The target is human Rho GTPase-activating protein 6 (ARHGAP6): LSLNPIYRQVPRLVDSCCQHLEKHGLQTVGIFRVGSSKKRVRQLREEFDRGIDVSLEEEHSVHDVAALLKEFLRDMPDPLLTRELYTAFINTLLLEPEEQLGTLQLLIYLLPPCNCDTLHRLLQFLSIVARHADDNISKDGQEVTGNKMTSLNLATIFGPNLLHKQKSSDKEFSVQSSARAEESTAIIAVVQKMIENYEALF

The starting antibody Fv, with its heavy chain (HC) and light chain (LC) each numbered sequentially, is: VH: EVQLVQSGAEVKKPGESLKISCKGSGYSFTSYWIGWVRQMPGKGLEWMGIIYPGDSITRYSPSFQGQVTISADKSISTAYLQWSSLKASDTAMYYCARTSYDFYEEYWFDYWGQGTLVTVSS VL: QSVLTQPPSVSGAPGQRVTISCTGSSSNIGAGYNVHWYQQLPGTAPKLLIYGNSNRPSGVPDRFSGSKSGTSASLAITGLQSEDEADYYCQSYDDSLYAYVFGGGTKLTVL

The predicted pose of the binder on its target:
Amino acid sequence: LSLNPIYRQVPRLVDSCCQHLEKHGLQTVGIFRVGSSKKRVRQLREEFDRGIDVSLEEEHSVHDVAALLKEFLRDMPDPLLTRELYTAFINTLLLEPEEQLGTLQLLIYLLPPCNCDTLHRLLQFLSIVARHADDNISKDGQEVTGNKMTSLNLATIFGPNLLHKQKSSDKEFSVQSSARAEESTAIIAVVQKMIENYEALF
Amino acid sequence: EVQLVQSGAEVKKPGESLKISCKGSGYSFTSYWIGWVRQMPGKGLEWMGIIYPGDSITRYSPSFQGQVTISADKSISTAYLQWSSLKASDTAMYYCARTSYDFYEEYWFDYWGQGTLVTVSS
Amino acid sequence: QSVLTQPPSVSGAPGQRVTISCTGSSSNIGAGYNVHWYQQLPGTAPKLLIYGNSNRPSGVPDRFSGSKSGTSASLAITGLQSEDEADYYCQSYDDSLYAYVFGGGTKLTVL
């Protein structure tokens, strides 16, 4: 049953990006909010799409890897949380707070198995990023600058890419992230709750 | 309908503190960055920094890091630029601008405030 | 001085075409970052003219156009009019500085 690793049905691109960012990007101020080279991101995406055994190394910019991860999630033919369940996910916000997590668990159970595994990997990663948001002190007594990316920041970035009703034929789907963020308040709230409570959801 | 209204002109002496404001209206204030741009007399435009009022994440140009503080109060849709101790070289026009962004986090300034002239003379 | 280099001035007669160049490097335009353009009429705030290399916001006439190639970008103005006399700035992102950068500005004079 679940004796195998929980990430067995996780796209290699997603797992590779998460691993690279967990290793190199947790202390990067504004990760996911810093400009990336569209040319380099396209090249990396093409390498993954060709099935090449791409190894993301230290020379790969964390900002390009961050953009690659976001781009993969945006470009899925059906969003990770699915168009079918869009209204159900949004409507969890109408429930009493104590019922919301249990309902999210049930909705996640309804996802295709690969979507569920991928969501699990992604939320684990995003929760780790959020835990490094604040400044702290290392064992050596040195100040360690936090990345400033709270659960709300991350949900603002990832929410519209994980849960939307955008039709695949819409030309304006990816024109401006600011316009999508403006339209996505409820989606952001749902994804924020998922990030903050991911262990309870899996 | 999008409007950015800045606080009025300031005349200050070196060493004084100053906080100027930029109030946004006609759009979702928490969904766009607000950038600050300096224009010294007779000179070009210089990016100073940006803030996302939705979560207060702030980025500064290296040239201005530690020189100014950028902040926002989303409850009144207002962004701020602040000096703790003004210098004569801070004499300039200061613009705030609503900052749109794309998927790859490239930014551009789509609506501008009218500017706040700051004069610092001894 | 400026990371993005613009000619200090250009001029043209009414009805003519002028171009304004914006030259960058491999860490900005050459890395694939977009170029945006602003018009600043005398005594006024800048106004967005072109974003994303070639897109015009609502209200900007189609005689303004932008393009990008290699490490450089260009703003073209056709059918030049006296009200086009202004300062023009390009803007991009530089990933070695981790900063948004403006060109030094170009003063357009209509003869």

All structures and outcomes here come from computed predictions, not from measurements.

What happens to binding with HC F103T? The phenylalanine rests against target K70, E71 and R74, and its backbone hydrogen-bonds to K70. Predicted binding gets much weaker, and no reliable pose emerges. Threonine is probably too small and polar to cover these long target side chains.

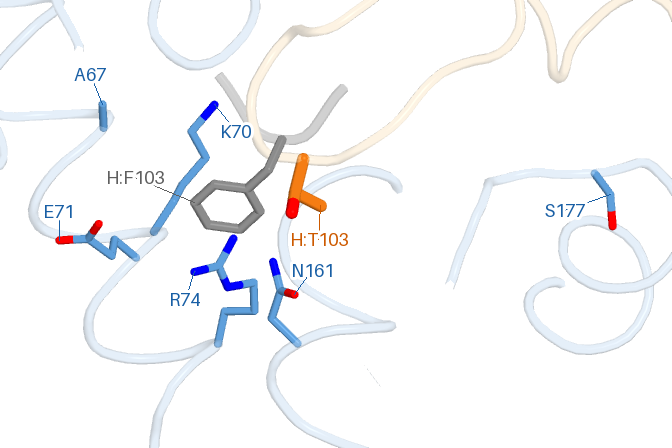
HC F103T near target K70, E71 and R74, with the old side chain gray, the new one orange and target residues blue. Only one of the repeated predictions is pictured each time, with dashes for its possible hydrogen bonds; the text counts only contacts that most of the models share.

Is the HC D55K variant a better binder than the parent sequence? The aspartate forms a salt bridge with target R33 and a hydrogen bond with target N153. No, it is predicted to be a far poorer binder, with no dependable pose. Lysine likely replaces attraction to target R33 with repulsion.

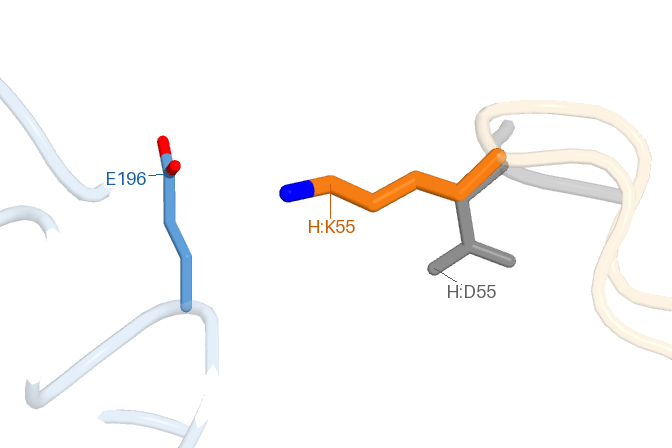
HC D55K with target E196, the old binder superimposed on the new pose.

Does LC A31Q raise, lower or preserve binding? The alanine's backbone hydrogen-bonds to target S37. The mutation preserves predicted binding. Glutamine keeps that bond and adds packing and another hydrogen bond to S37, while the HC gains contacts with target S174 and V175. These additions bring no evident benefit, and the parent sequence stays.

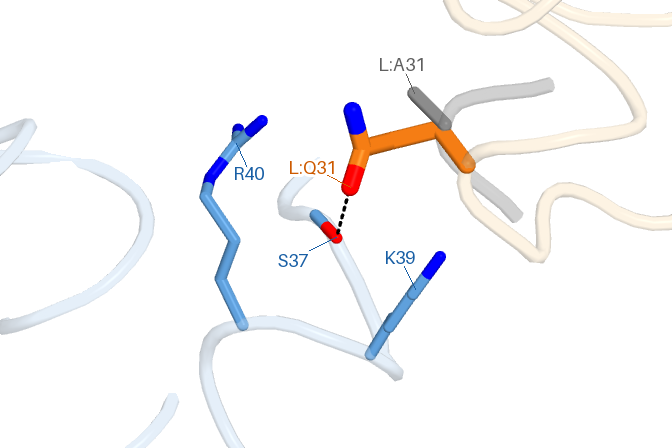
LC A31Q beside target S37, K39 and R40.

What happens if we go with HC F103I, again replacing the ring that lies against target K70, E71 and R74? Predicted binding improves, and this variant becomes the parent sequence. Isoleucine retains the K70 and R74 contacts and adds a backbone hydrogen bond to target S177. Neighboring HC Y104 gains contacts with target S36, V41 and E71 but loses its hydrogen bond to R74. Isoleucine is branched like threonine but larger and nonpolar, so it may cover the patch while letting HC Y104 settle in.

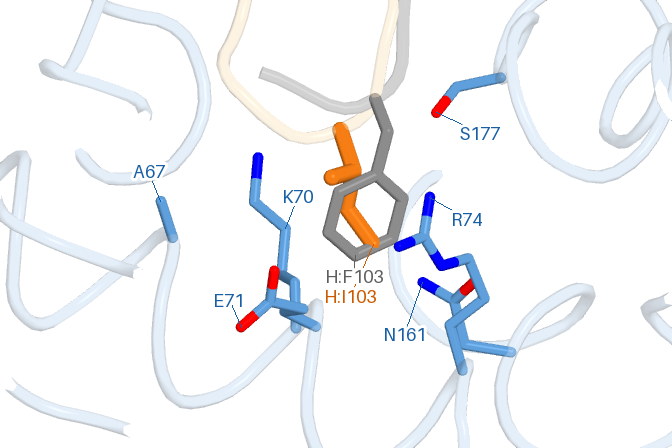
HC F103I among target K70, E71, R74 and S177.

Does combining HC S100Y with LC N34E make a better binder? The serine only grazes target Q176 and S178, and the asparagine has no lasting target contact. No, the variant is expected to bind far more poorly. Tyrosine meets target S174 and glutamate forms a salt bridge with target K171, but the pose shifts and HC S28 and S31 lose target E182. That displacement may be the cost, though neither mutation can be blamed alone.

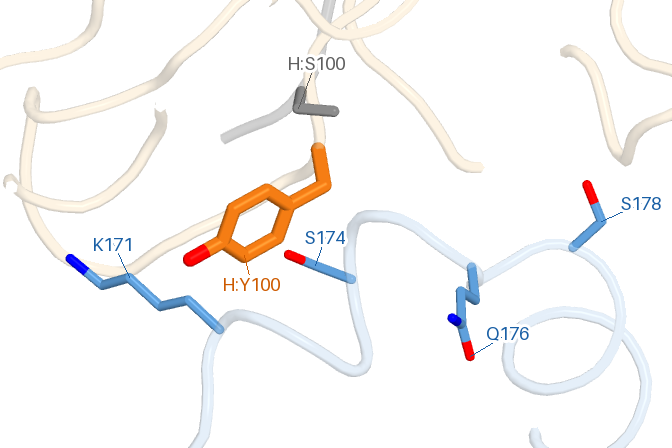
HC S100Y near target K171, S174, Q176 and S178.

Do HC Y101L and LC N34V together raise, lower or preserve binding? The tyrosine lies against target S177 and S178, with a backbone hydrogen bond to S177, while the asparagine has no regular partner. They sharply lower predicted binding. In a shifted pose, leucine touches target T156, valine touches target F173, and HC S28 and S31 again leave target E182. The tyrosine may help position the binder, but the pair does not isolate its role.

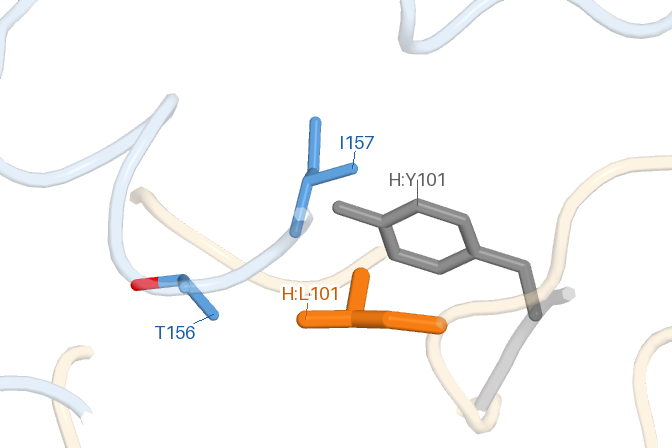
HC Y101L with target T156 and I157, the old binder superimposed on the new pose.

What happens with HC Y32H plus HC I103W? The tyrosine contacts target S178 and E182, and the isoleucine contacts target K70, R74 and S177. Modelled binding gets much weaker. Histidine merely brushes target Q176, while tryptophan spreads across target E71, R74, K171 and E172 as the pose moves. Excess bulk at HC 103, the lost tyrosine contacts or both could be responsible.

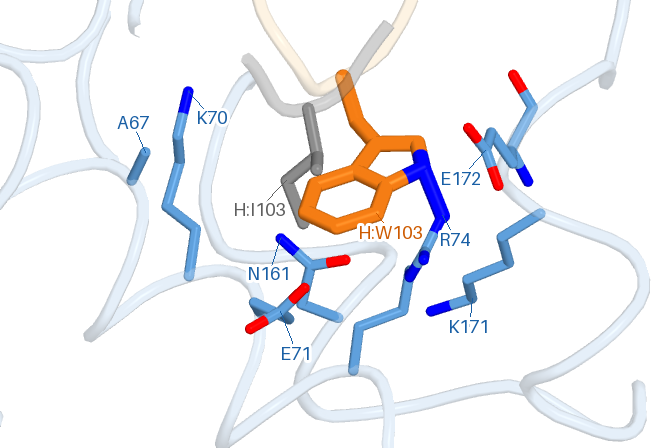
HC I103W among target K70, E71, R74, K171 and E172.

Is the variant with HC E106H and LC N34D a better binder than the parent sequence? The glutamate hardly reaches target S36, and the asparagine makes no consistent contact. Yes, it is predicted to be the better binder, and both mutations carry forward. Histidine hydrogen-bonds to the backbone of target S36 and leans on target K38, while aspartate forms a salt bridge with K38. LC Y33 loses a hydrogen bond to target R40. Engaging K38 from both chains plausibly helps, although each mutation's share is unknown.

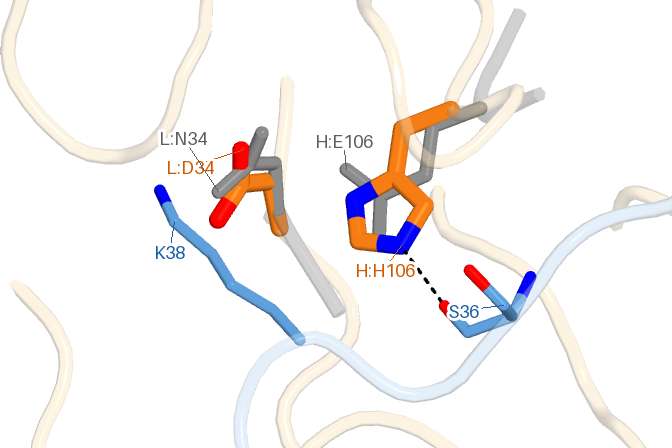
HC E106H and LC N34D beside target S36 and K38.

Does HC E105M raise, lower or preserve binding? The glutamate lies along target F32, R33 and V34 and forms a salt bridge with target K70. The mutation preserves computed binding and is not kept. Methionine retains the packing without the salt bridge, and the LC picks up contacts with target R40 and K171. Packing may matter more than charge here, or those gains may compensate.

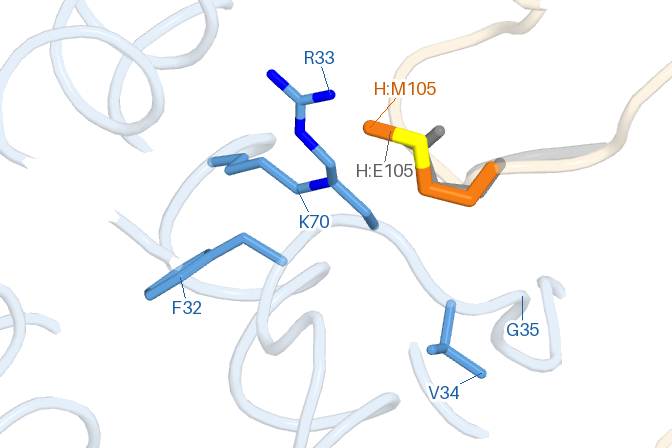
HC E105M against target F32, R33, V34 and K70.

What happens if we go with HC Y104W? The tyrosine nestles against target K38, V41 and E71, hydrogen-bonds to R42 and E71, and holds S36 through its backbone. Predicted binding gets far weaker. The binder adopts a different pose, with tryptophan against target G35, S36 and A67. The larger ring probably fits poorly, and it lacks tyrosine's hydrogen-bonding hydroxyl.

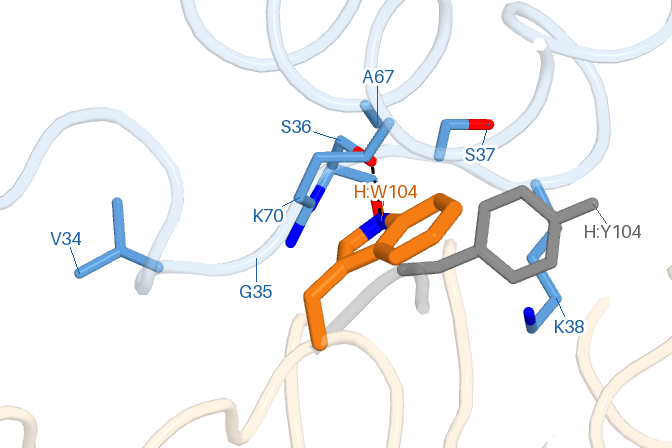
HC Y104W near target G35, S36, K38 and A67.

Does HC H106R make a better binder? The histidine touches target K38 and hydrogen-bonds to the backbone of target S36. No, the variant is predicted to bind much more poorly, and its pose is uncertain. A long, positively charged arginine may crowd and repel target K38, whereas histidine is compact and usually neutral.

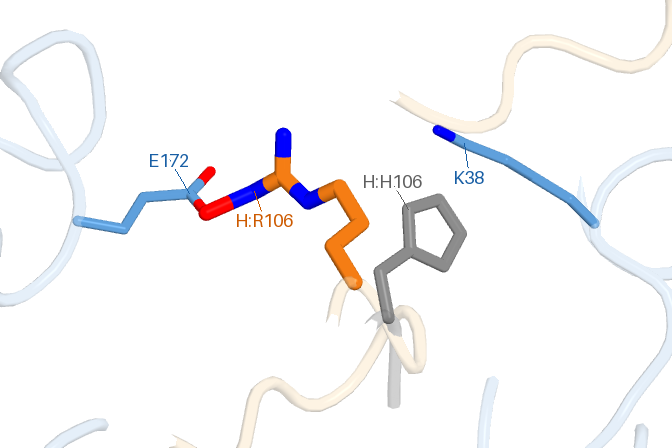
HC H106R with target K38 and E172, the old binder superimposed on the new pose.

Does HC I57Y raise, lower or preserve binding? The isoleucine sits against target M149 and N153. The mutation raises predicted binding and joins the parent sequence. Tyrosine spans target R33 and M149, HC R59 gains a hydrogen bond to the R33 backbone, and HC D55 reaches target T156, though HC Y101 loses its packing against target S177. The flat ring likely suits both arginine's guanidinium group and methionine's nonpolar chain.

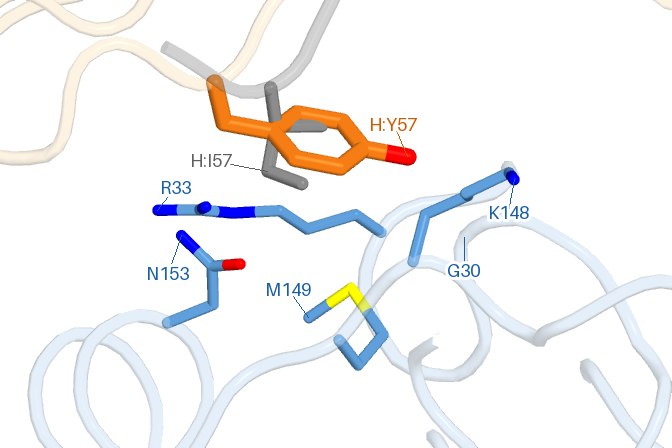
HC I57Y among target R33, M149 and N153.

What happens with HC D55H plus HC Y57M? The aspartate pairs with target R33 and contacts L152, N153 and T156, while the tyrosine covers target R33 and M149. Predicted binding is roughly unchanged, so the parent sequence stays. Histidine loses the salt bridge but keeps target L152 and N153, and methionine touches target G30, R33 and M149. HC S28 and S31 regain target E182. The salt bridge thus seems dispensable, at least in this combination.

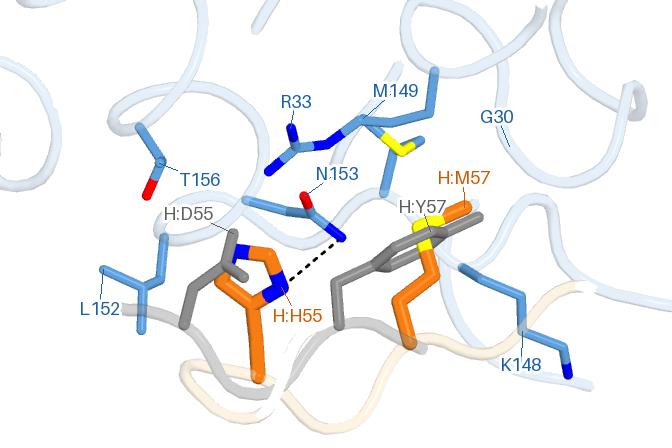
HC D55H and HC Y57M near target G30, R33, M149, L152 and N153.

Is the LC Y33G variant a better binder than the parent sequence? The tyrosine lies across target G35, S36 and S37. No, they are predicted to be on par, and tyrosine stays. Glycine makes no stable contact, and some hydrogen bonds elsewhere disappear. New HC packing against target A181 and E182 may offset those losses.

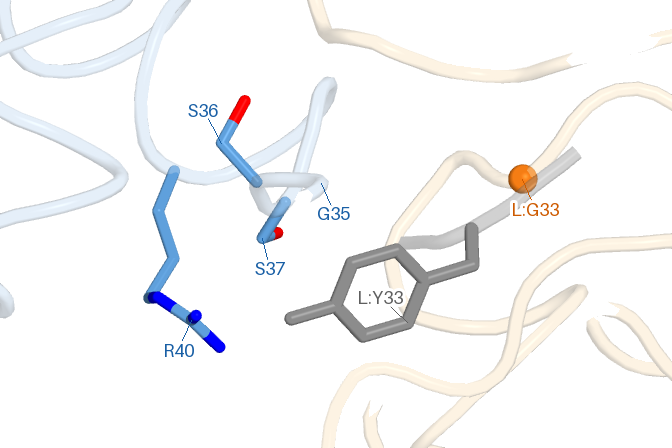
LC Y33G beside target G35, S36, S37 and R40.

The best design overall carries HC I57Y, HC F103I, HC E106H and LC N34D, and is predicted to bind far better than the start: VH: EVQLVQSGAEVKKPGESLKISCKGSGYSFTSYWIGWVRQMPGKGLEWMGIIYPGDSYTRYSPSFQGQVTISADKSISTAYLQWSSLKASDTAMYYCARTSYDIYEHYWFDYWGQGTLVTVSS VL: QSVLTQPPSVSGAPGQRVTISCTGSSSNIGAGYDVHWYQQLPGTAPKLLIYGNSNRPSGVPDRFSGSKSGTSASLAITGLQSEDEADYYCQSYDDSLYAYVFGGGTKLTVL

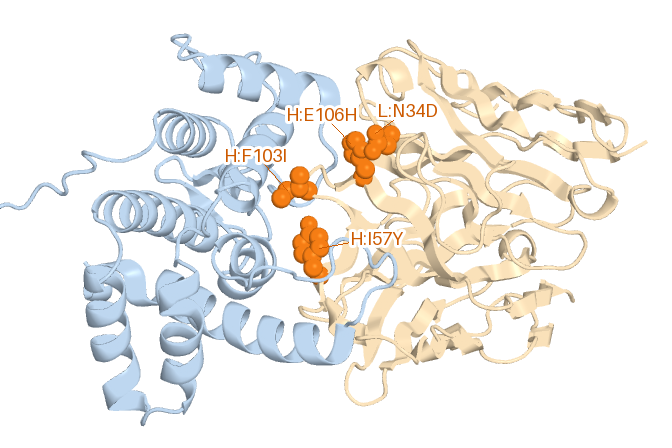
The final complex, with the target pale blue, the binder pale orange and side chains that differ from the start as orange spheres.

What does this target want from a binder? The predictions favor an interface built around HC 103 to 106. That means a medium-sized nonpolar residue at HC 103 against target K70 and R74, and tyrosine at HC 104 hydrogen-bonding to target R42 and E71. HC 105 accepts glutamate or methionine along target F32 to V34. Histidine at HC 106 and aspartate at LC 34 are favored as a pair near target S36 and K38. Around target R33, M149 and N153, the predictions favor tyrosine at HC 57 with aspartate at HC 55, although methionine with histidine does about as well. LC 31 and 33 appear more tolerant.

The predictions argue against lysine at HC 55 and arginine at HC 106, both facing positive target residues, and against threonine at HC 103 and tryptophan at HC 104. They also disfavor the paired mutations that shift the pose, even when new contacts form.